A nanobody against an AraC/XylS-type helix-turn-helix protein

The starting design is a nanobody that lies across a mostly helical site on an HTH araC/xylS-type domain-containing protein from Bacteroidales.

Target: MANFILFTEYPYIRQFITQIAKNKLAEGNSVAQVAYELGFEYPQHLSRMFKKQTGMTPSEYYESFRRK

Starting design: EVQLVESGGGLVQPGGSLRLSCAASGRTSSIIIMAWFRQAPGQEREFVAGILVSDGSTLYADSVRGRFTNSRDNSKNTLYLQMNSLRAEDTAVYYCAAFRLTTSGGGLYAEFYSYWGQGTLVTVSS

In silico complex, binder last:
Amino acid sequence: MANFILFTEYPYIRQFITQIAKNKLAEGNSVAQVAYELGFEYPQHLSRMFKKQTGMTPSEYYESFRRK
Amino acid sequence: EVQLVESGGGLVQPGGSLRLSCAASGRTSSIIIMAWFRQAPGQEREFVAGILVSDGSTLYADSVRGRFTNSRDNSKNTLYLQMNSLRAEDTAVYYCAAFRLTTSGGGLYAEFYSYWGQGTLVTVSS
């Protein structure tokens, strides 16, 4: 039954994508590169999901690693 | 159409090992993530391990980290879960799942589509 098993599992998959995005951003990859590697058609889709999951944009998250 | 077939479940003693397989067939080129979920009687289905198809990046649930290894055979579209140091609380039906993204809301949002196997039972009992 494709496409009907989505309610409890999608939060876990969003968390998975978010953690991978955090790791790739910490490695220095751009937001656009990360979005394409994760399969998003548009970087803005990753940004919305990431902010919803973490409370900050991917750019804000990236900048937190560049502070001294 | 994506079809997932799990195998490798069975009865094993605590401390033992099992290897689960999930063979994917059909239109698999759009799949971005493959994962294992499990469900024990009376409990909600829980995430076990996932792998990003594009580069093999993996994530594990805390309860299985260090004991389970998720891997994928690129040539056969087959996902494996090596389960070591099995415990009674690992007893569950294990489901293979595959996920793809689409765009919805007039282009504003990504949504998931998912495909699921029928499950394979793992019982850990002395």

Numbering runs sequentially along each chain, without an antibody scheme. All structures and binding outcomes here are computational estimates, and none has been measured.

The binder's Ile33, Phe37, Phe99 and Phe112 converge on target Ile13. CDR2 covers target Phe16, Ile20 and Leu38, with its Asp55 forming a salt bridge to target Lys24. CDR3 reaches target Phe40 and hydrogen bonds to target His45 through its backbone. Each round makes two replacements in the incumbent, the best binder so far, and is judged against it.

Round 1. Where Leu101 to Asp and Thr103 to Asn are made in CDR3, predicted affinity slips. Leu101 rests on target Phe40; Asp keeps that contact and adds hydrogen bonds to target Glu41 and His45, while position 103 stays peripheral. However, the pose shifts, and binder Gly107 and Leu108 lose their backbone bonds to His45, which may outweigh the gains.

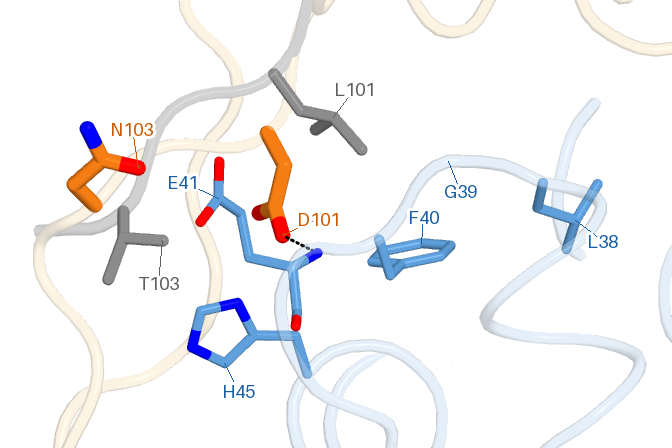
Leu101 to Asp and Thr103 to Asn near target Phe40, Glu41 and His45, with old side chains gray, new ones orange and target residues blue. The close-ups each come from a single predicted structure, whose polar contacts are dashed; the description keeps to bonds found in a majority of the models.

Round 2. Applied to the starting design, Phe99 to Tyr and Ser114 to Tyr are predicted to be detrimental to binding. Phe99 touches target Tyr10 and Ile13, but Tyr99 retains only Ile13. The larger Tyr114 picks up Tyr10, apparently too little compensation, as binder Leu108 and Ala110 also lose hold of target His45.

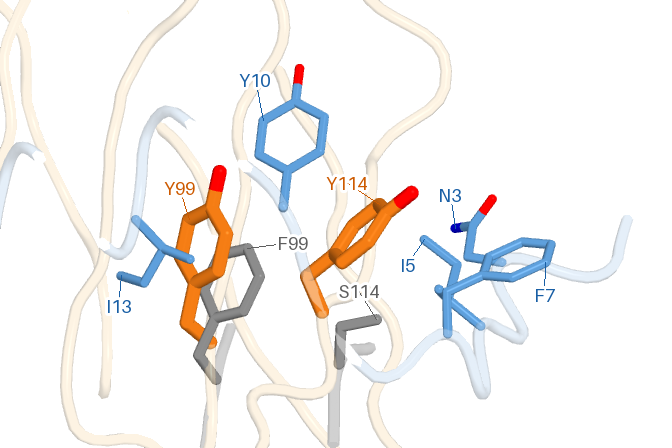
Ser114 to Tyr and Phe99 to Tyr beside target Tyr10 and Ile13.

Round 3. With Ser54 to Tyr and Ala110 to Ser, the modelled complex seems more tightly bound. In CDR2, Tyr54 trades serine's hydrogen bond to the target Glu37 backbone for ring contact with target Tyr36 and Glu37. Ser110 stays against target Phe40, as alanine did, and now hydrogen bonds to target His45. Either could help, and both enter the new incumbent.

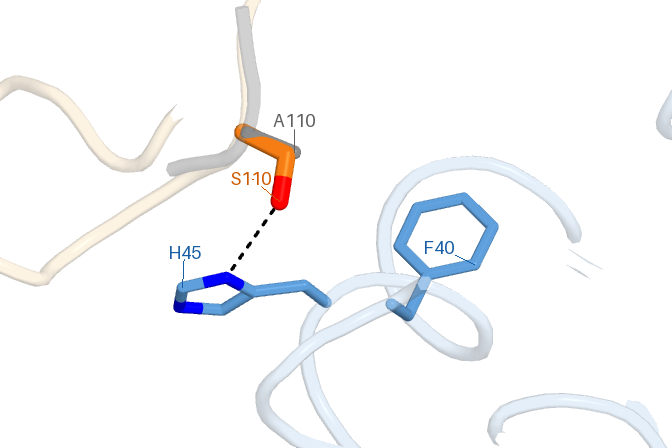
Ala110 to Ser beside target Phe40 and His45.

Round 4. On this prediction, Tyr54 to Ser and Ser110 to Pro would make binding much weaker. Position 54 recovers its backbone bond but gives up the ring contacts. Pro110 meets target Phe40 and Met49 but cannot donate a hydrogen bond to target His45, and binder Gly107 and Leu108 lose theirs too, perhaps because proline constrains the loop.

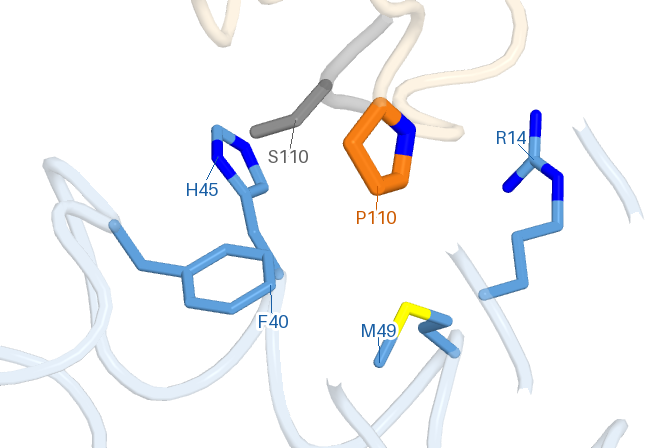
Ser110 to Pro among target Phe40, His45 and Met49.

Round 5. Where Ile51 to Leu and Phe99 to Pro are made, computed affinity plunges. Ile51 only grazes target Phe16, whereas Phe99 covers target Glu9, Tyr10 and Ile13. The variant has no reliable placement, so losing that ring is a plausible but unisolated cause.

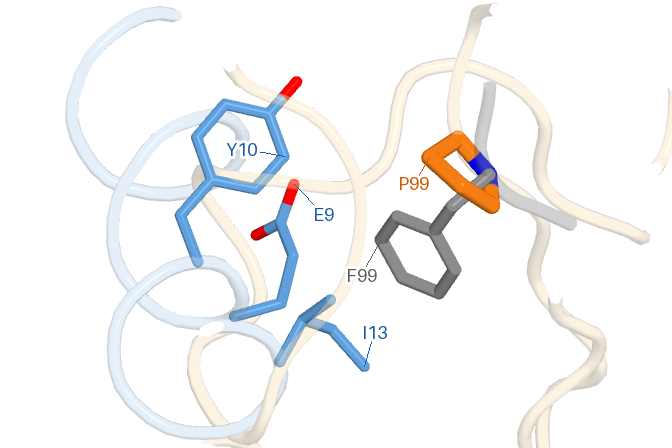
Phe99 to Pro, overlaid on the earlier design's pose, near target Glu9, Tyr10 and Ile13.

Round 6. Tyr54 to Arg and Ser57 to Leu are predicted to be unfavorable for binding. Arg54 keeps the contacts with target Tyr36 and Glu37 and adds a hydrogen bond to Tyr36. Leu57 remains as marginal as serine, and target Ile20 passes from binder Leu59 to Leu52. These contacts do not explain the decline.

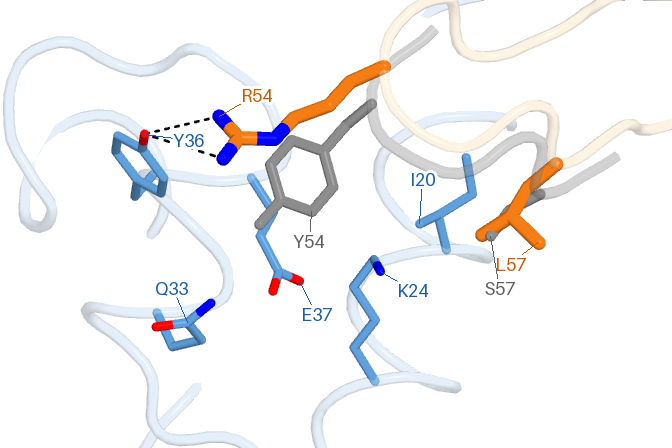
Tyr54 to Arg and Ser57 to Leu near target Ile20, Tyr36 and Glu37.

Round 7. With Asp55 to Lys and Ser57 to Asn, the predicted complex seems far more loosely bound. No dependable pose emerges. Ser57 makes little contact, but Asp55 pairs with target Lys24. Reversing that charge could turn attraction into repulsion, even though it relieves a like-charge approach to target Glu37.

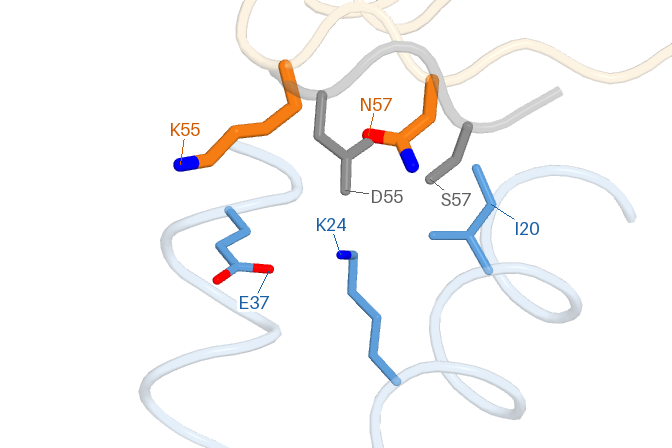
Asp55 to Lys and Ser57 to Asn near target Lys24 and Glu37.

Round 8. Phe112 to His and Tyr113 to Gly would, on this prediction, weaken binding greatly. Phe112 nestles among target Tyr10, Ile13, Arg14, Ile17 and Met49. The smaller, more polar His merely brushes target Leu6 in a shifted pose, and Gly113 loses tyrosine's faint touch on Tyr10. Removing a hydrophobic anchor is the likelier cause.

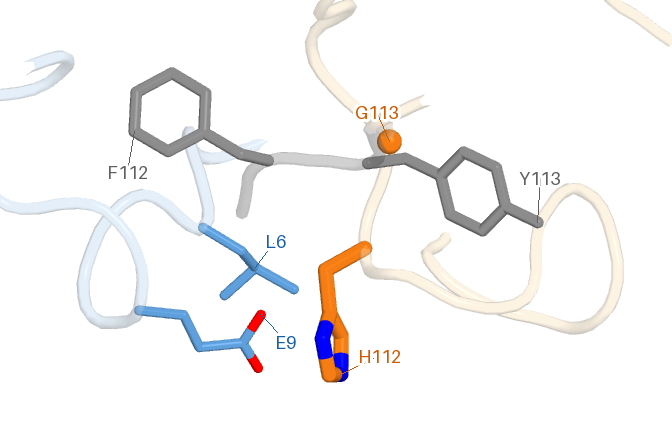
Phe112 to His and Tyr113 to Gly near target Leu6 and Glu9, with the old binder overlaid on the new pose.

Round 9. Where Phe99 to Trp and Tyr109 to Leu are made, modelled affinity drops. Of phenylalanine's three target partners, Trp keeps only Ile13, so the extra bulk brings no extra coverage. Leu109 lacks the backbone bond that Tyr109 makes to target His45. Both losses may contribute.

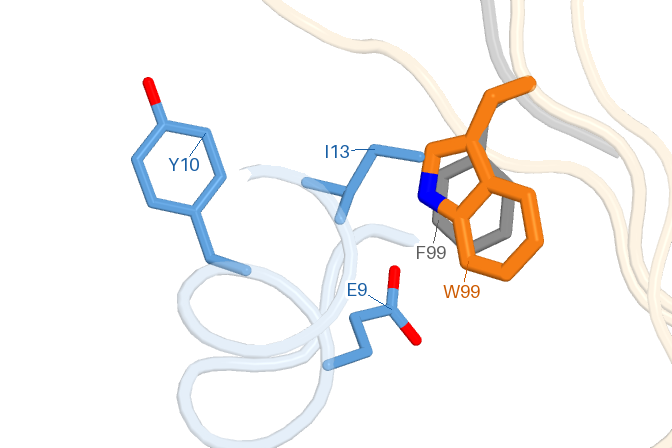
Phe99 to Trp beside target Glu9, Tyr10 and Ile13.

Round 10. Applied to the incumbent, Gly107 to Pro and Ser114 to Glu are predicted to be very damaging to binding. Gly107 bonds through its backbone to target His45, and Ser114 hydrogen bonds to target Glu9 and Tyr10. The variant cannot be placed with confidence. Proline may distort the loop, and glutamate may repel Glu9.

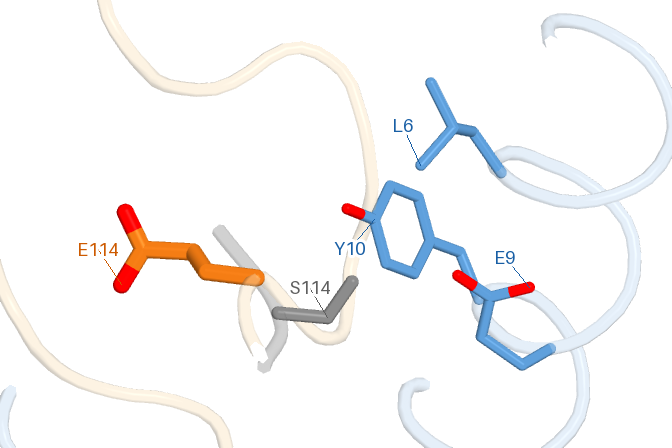
Ser114 to Glu, overlaid on the earlier design's pose, near target Glu9 and Tyr10.

Round 11. With Asp55 to Tyr and Leu59 to Arg, the computed complex seems much looser. Again there is no trustworthy pose. Tyrosine cannot keep the salt bridge to target Lys24, and charged arginine probably suits target Phe16, Gln19 and Ile20 less well than the leucine that lies against them.

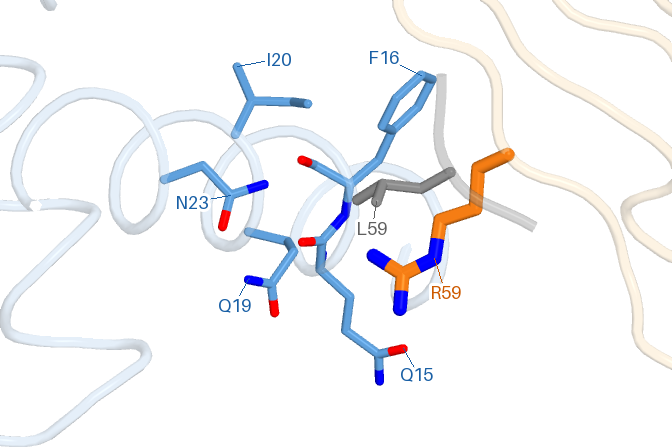
Leu59 to Arg near target Phe16, Gln19 and Ile20.

Round 12. On this prediction, Gly50 to Tyr and Ser110 to Asp would make binding far weaker. Glycine scarcely reaches target Phe16, while Tyr50 presses on it and on target Ile20. Asp110 stays by target Phe40 and His45, but its hydrogen bond now runs from its backbone to target Arg14. The pose shifts and binder Ile33 leaves target Phe16 and Ile17, suggesting that the new ring displaces existing packing.

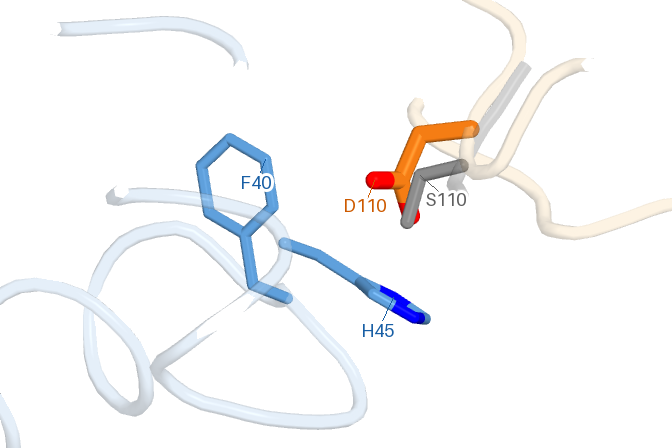
Ser110 to Asp beside target Phe40 and His45.

Round 13. Where Ser57 to Gly and Phe99 to Tyr are made, predicted affinity declines. Position 57 hardly engages the target either way. Tyr99 again holds only target Ile13, and binder Phe37 comes off target Glu9, so thinner packing on this helix may be responsible.

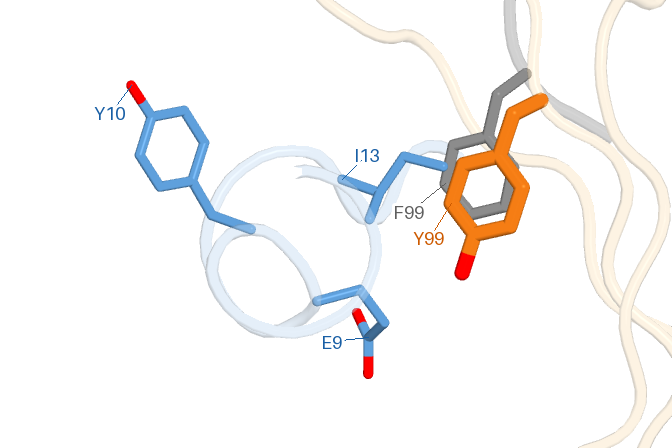
Phe99 to Tyr near target Glu9, Tyr10 and Ile13.

Round 14. Applied together, Ile32 to Thr and Phe99 to Tyr are predicted to be beneficial for binding. In CDR1, Ile32 only skims target Leu38 and Gly39, whereas threonine hydrogen bonds to the Leu38 backbone. This time Tyr99 keeps target Glu9, Tyr10 and Ile13. Since Tyr99 appears in two losing pairs, Thr32 is the likelier contributor, though it is never tested alone. Both pass into the new incumbent.

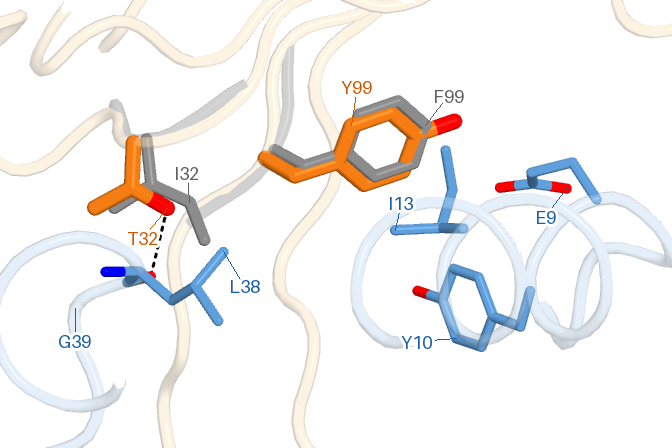
Phe99 to Tyr and Ile32 to Thr with target Tyr10, Ile13 and Leu38.

Round 15. With Leu59 to Phe and Leu101 to Asp, the modelled complex seems far less tightly bound. No convincing pose is found. Phenylalanine may be too bulky for leucine's place on target Phe16, Gln19 and Ile20, while aspartate puts a charge where Leu101 covers target Gly39 and Phe40.

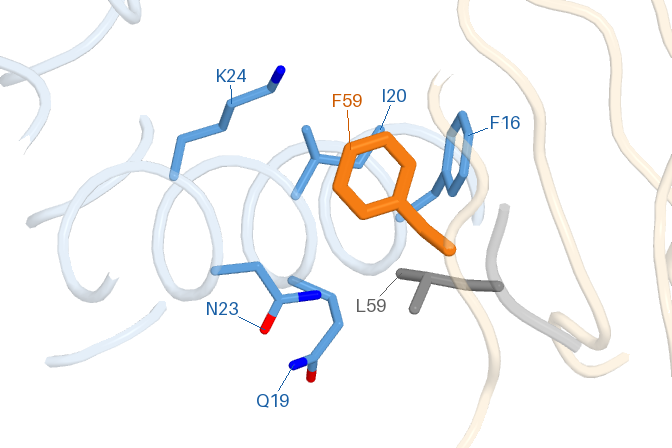
Leu59 to Phe near target Phe16, Gln19 and Ile20.

Round 16. Tyr54 to Ser and Phe112 to Trp would make predicted binding much weaker. Ser54 again exchanges ring packing for a bond to the target Glu37 backbone. Trp112 retains target Ile13 and Ile17 but loses target Tyr10 and Arg14. The pose shifts and binder Thr32 loses its bond, consistent with a ring too large for the site.

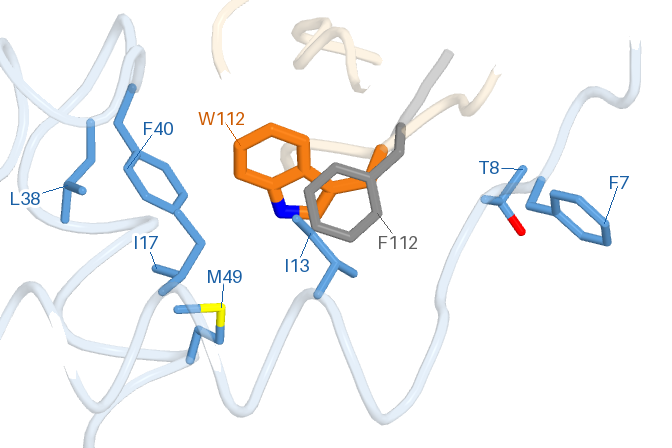
Phe112 to Trp near target Ile13, Ile17 and Phe40.

Round 17. Where Leu101 to Trp and Ser114 to Thr are made, computed affinity falls steeply. Trp101 leaves target Phe40 and reaches target Ile17 and Leu38, while position 114 moves from the fringe of target Glu9 and Tyr10 onto target Phe7. The binder shifts and loses the Thr32 bond and Phe37's contact with target Ile13, perhaps to accommodate the tryptophan.

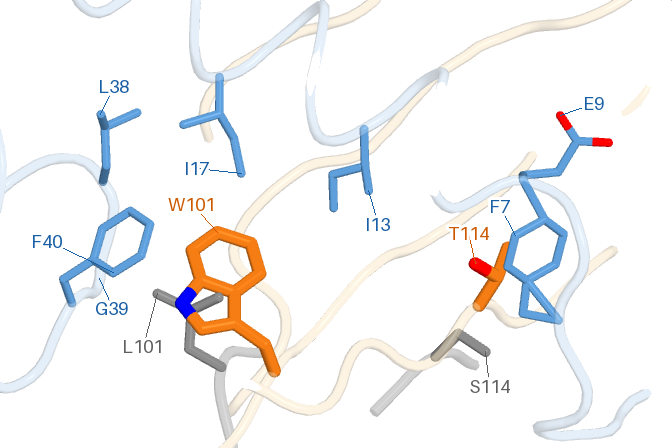
Leu101 to Trp and Ser114 to Thr near target Phe7, Ile17, Leu38 and Phe40.

The best design comes from round 14 and carries Ile32 to Thr, Ser54 to Tyr, Phe99 to Tyr and Ala110 to Ser. It is predicted to bind far better than the start, with moderate confidence in the interface.

Final design: EVQLVESGGGLVQPGGSLRLSCAASGRTSSITIMAWFRQAPGQEREFVAGILVYDGSTLYADSVRGRFTNSRDNSKNTLYLQMNSLRAEDTAVYYCAAYRLTTSGGGLYSEFYSYWGQGTLVTVSS

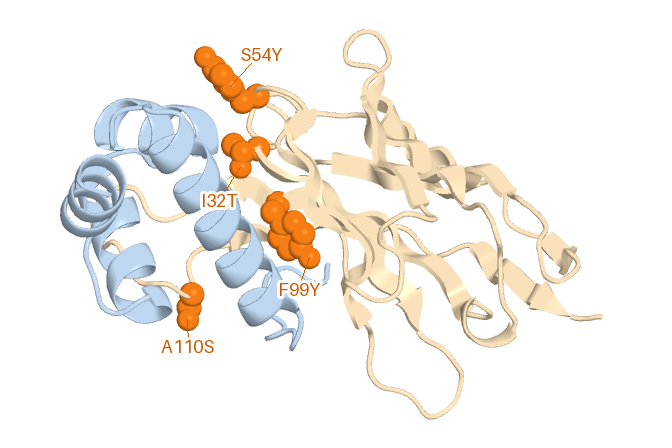
The final complex, with the target pale blue, the binder pale orange and side chains that differ from the start as orange spheres.

The predictions favor closely fitted hydrophobic coverage of target Tyr10, Ile13, Phe16, Ile17 and Ile20, supplied by binder Ile33, Phe37, Leu59, Phe112 and Phe or Tyr at 99. Around that core, they favor Leu101 on target Phe40, Tyr54 on target Tyr36 and Glu37, acidic Asp55 facing target Lys24, and small hydroxyl side chains at 32 and 110, near target Leu38 and His45. Because replacements come in pairs, these preferences remain inferences. The predictions argue against proline in CDR3, tryptophan at 99, 101 or 112, bulk at 50, charge at 59 or 101, and new contacts gained by dislodging the existing pose.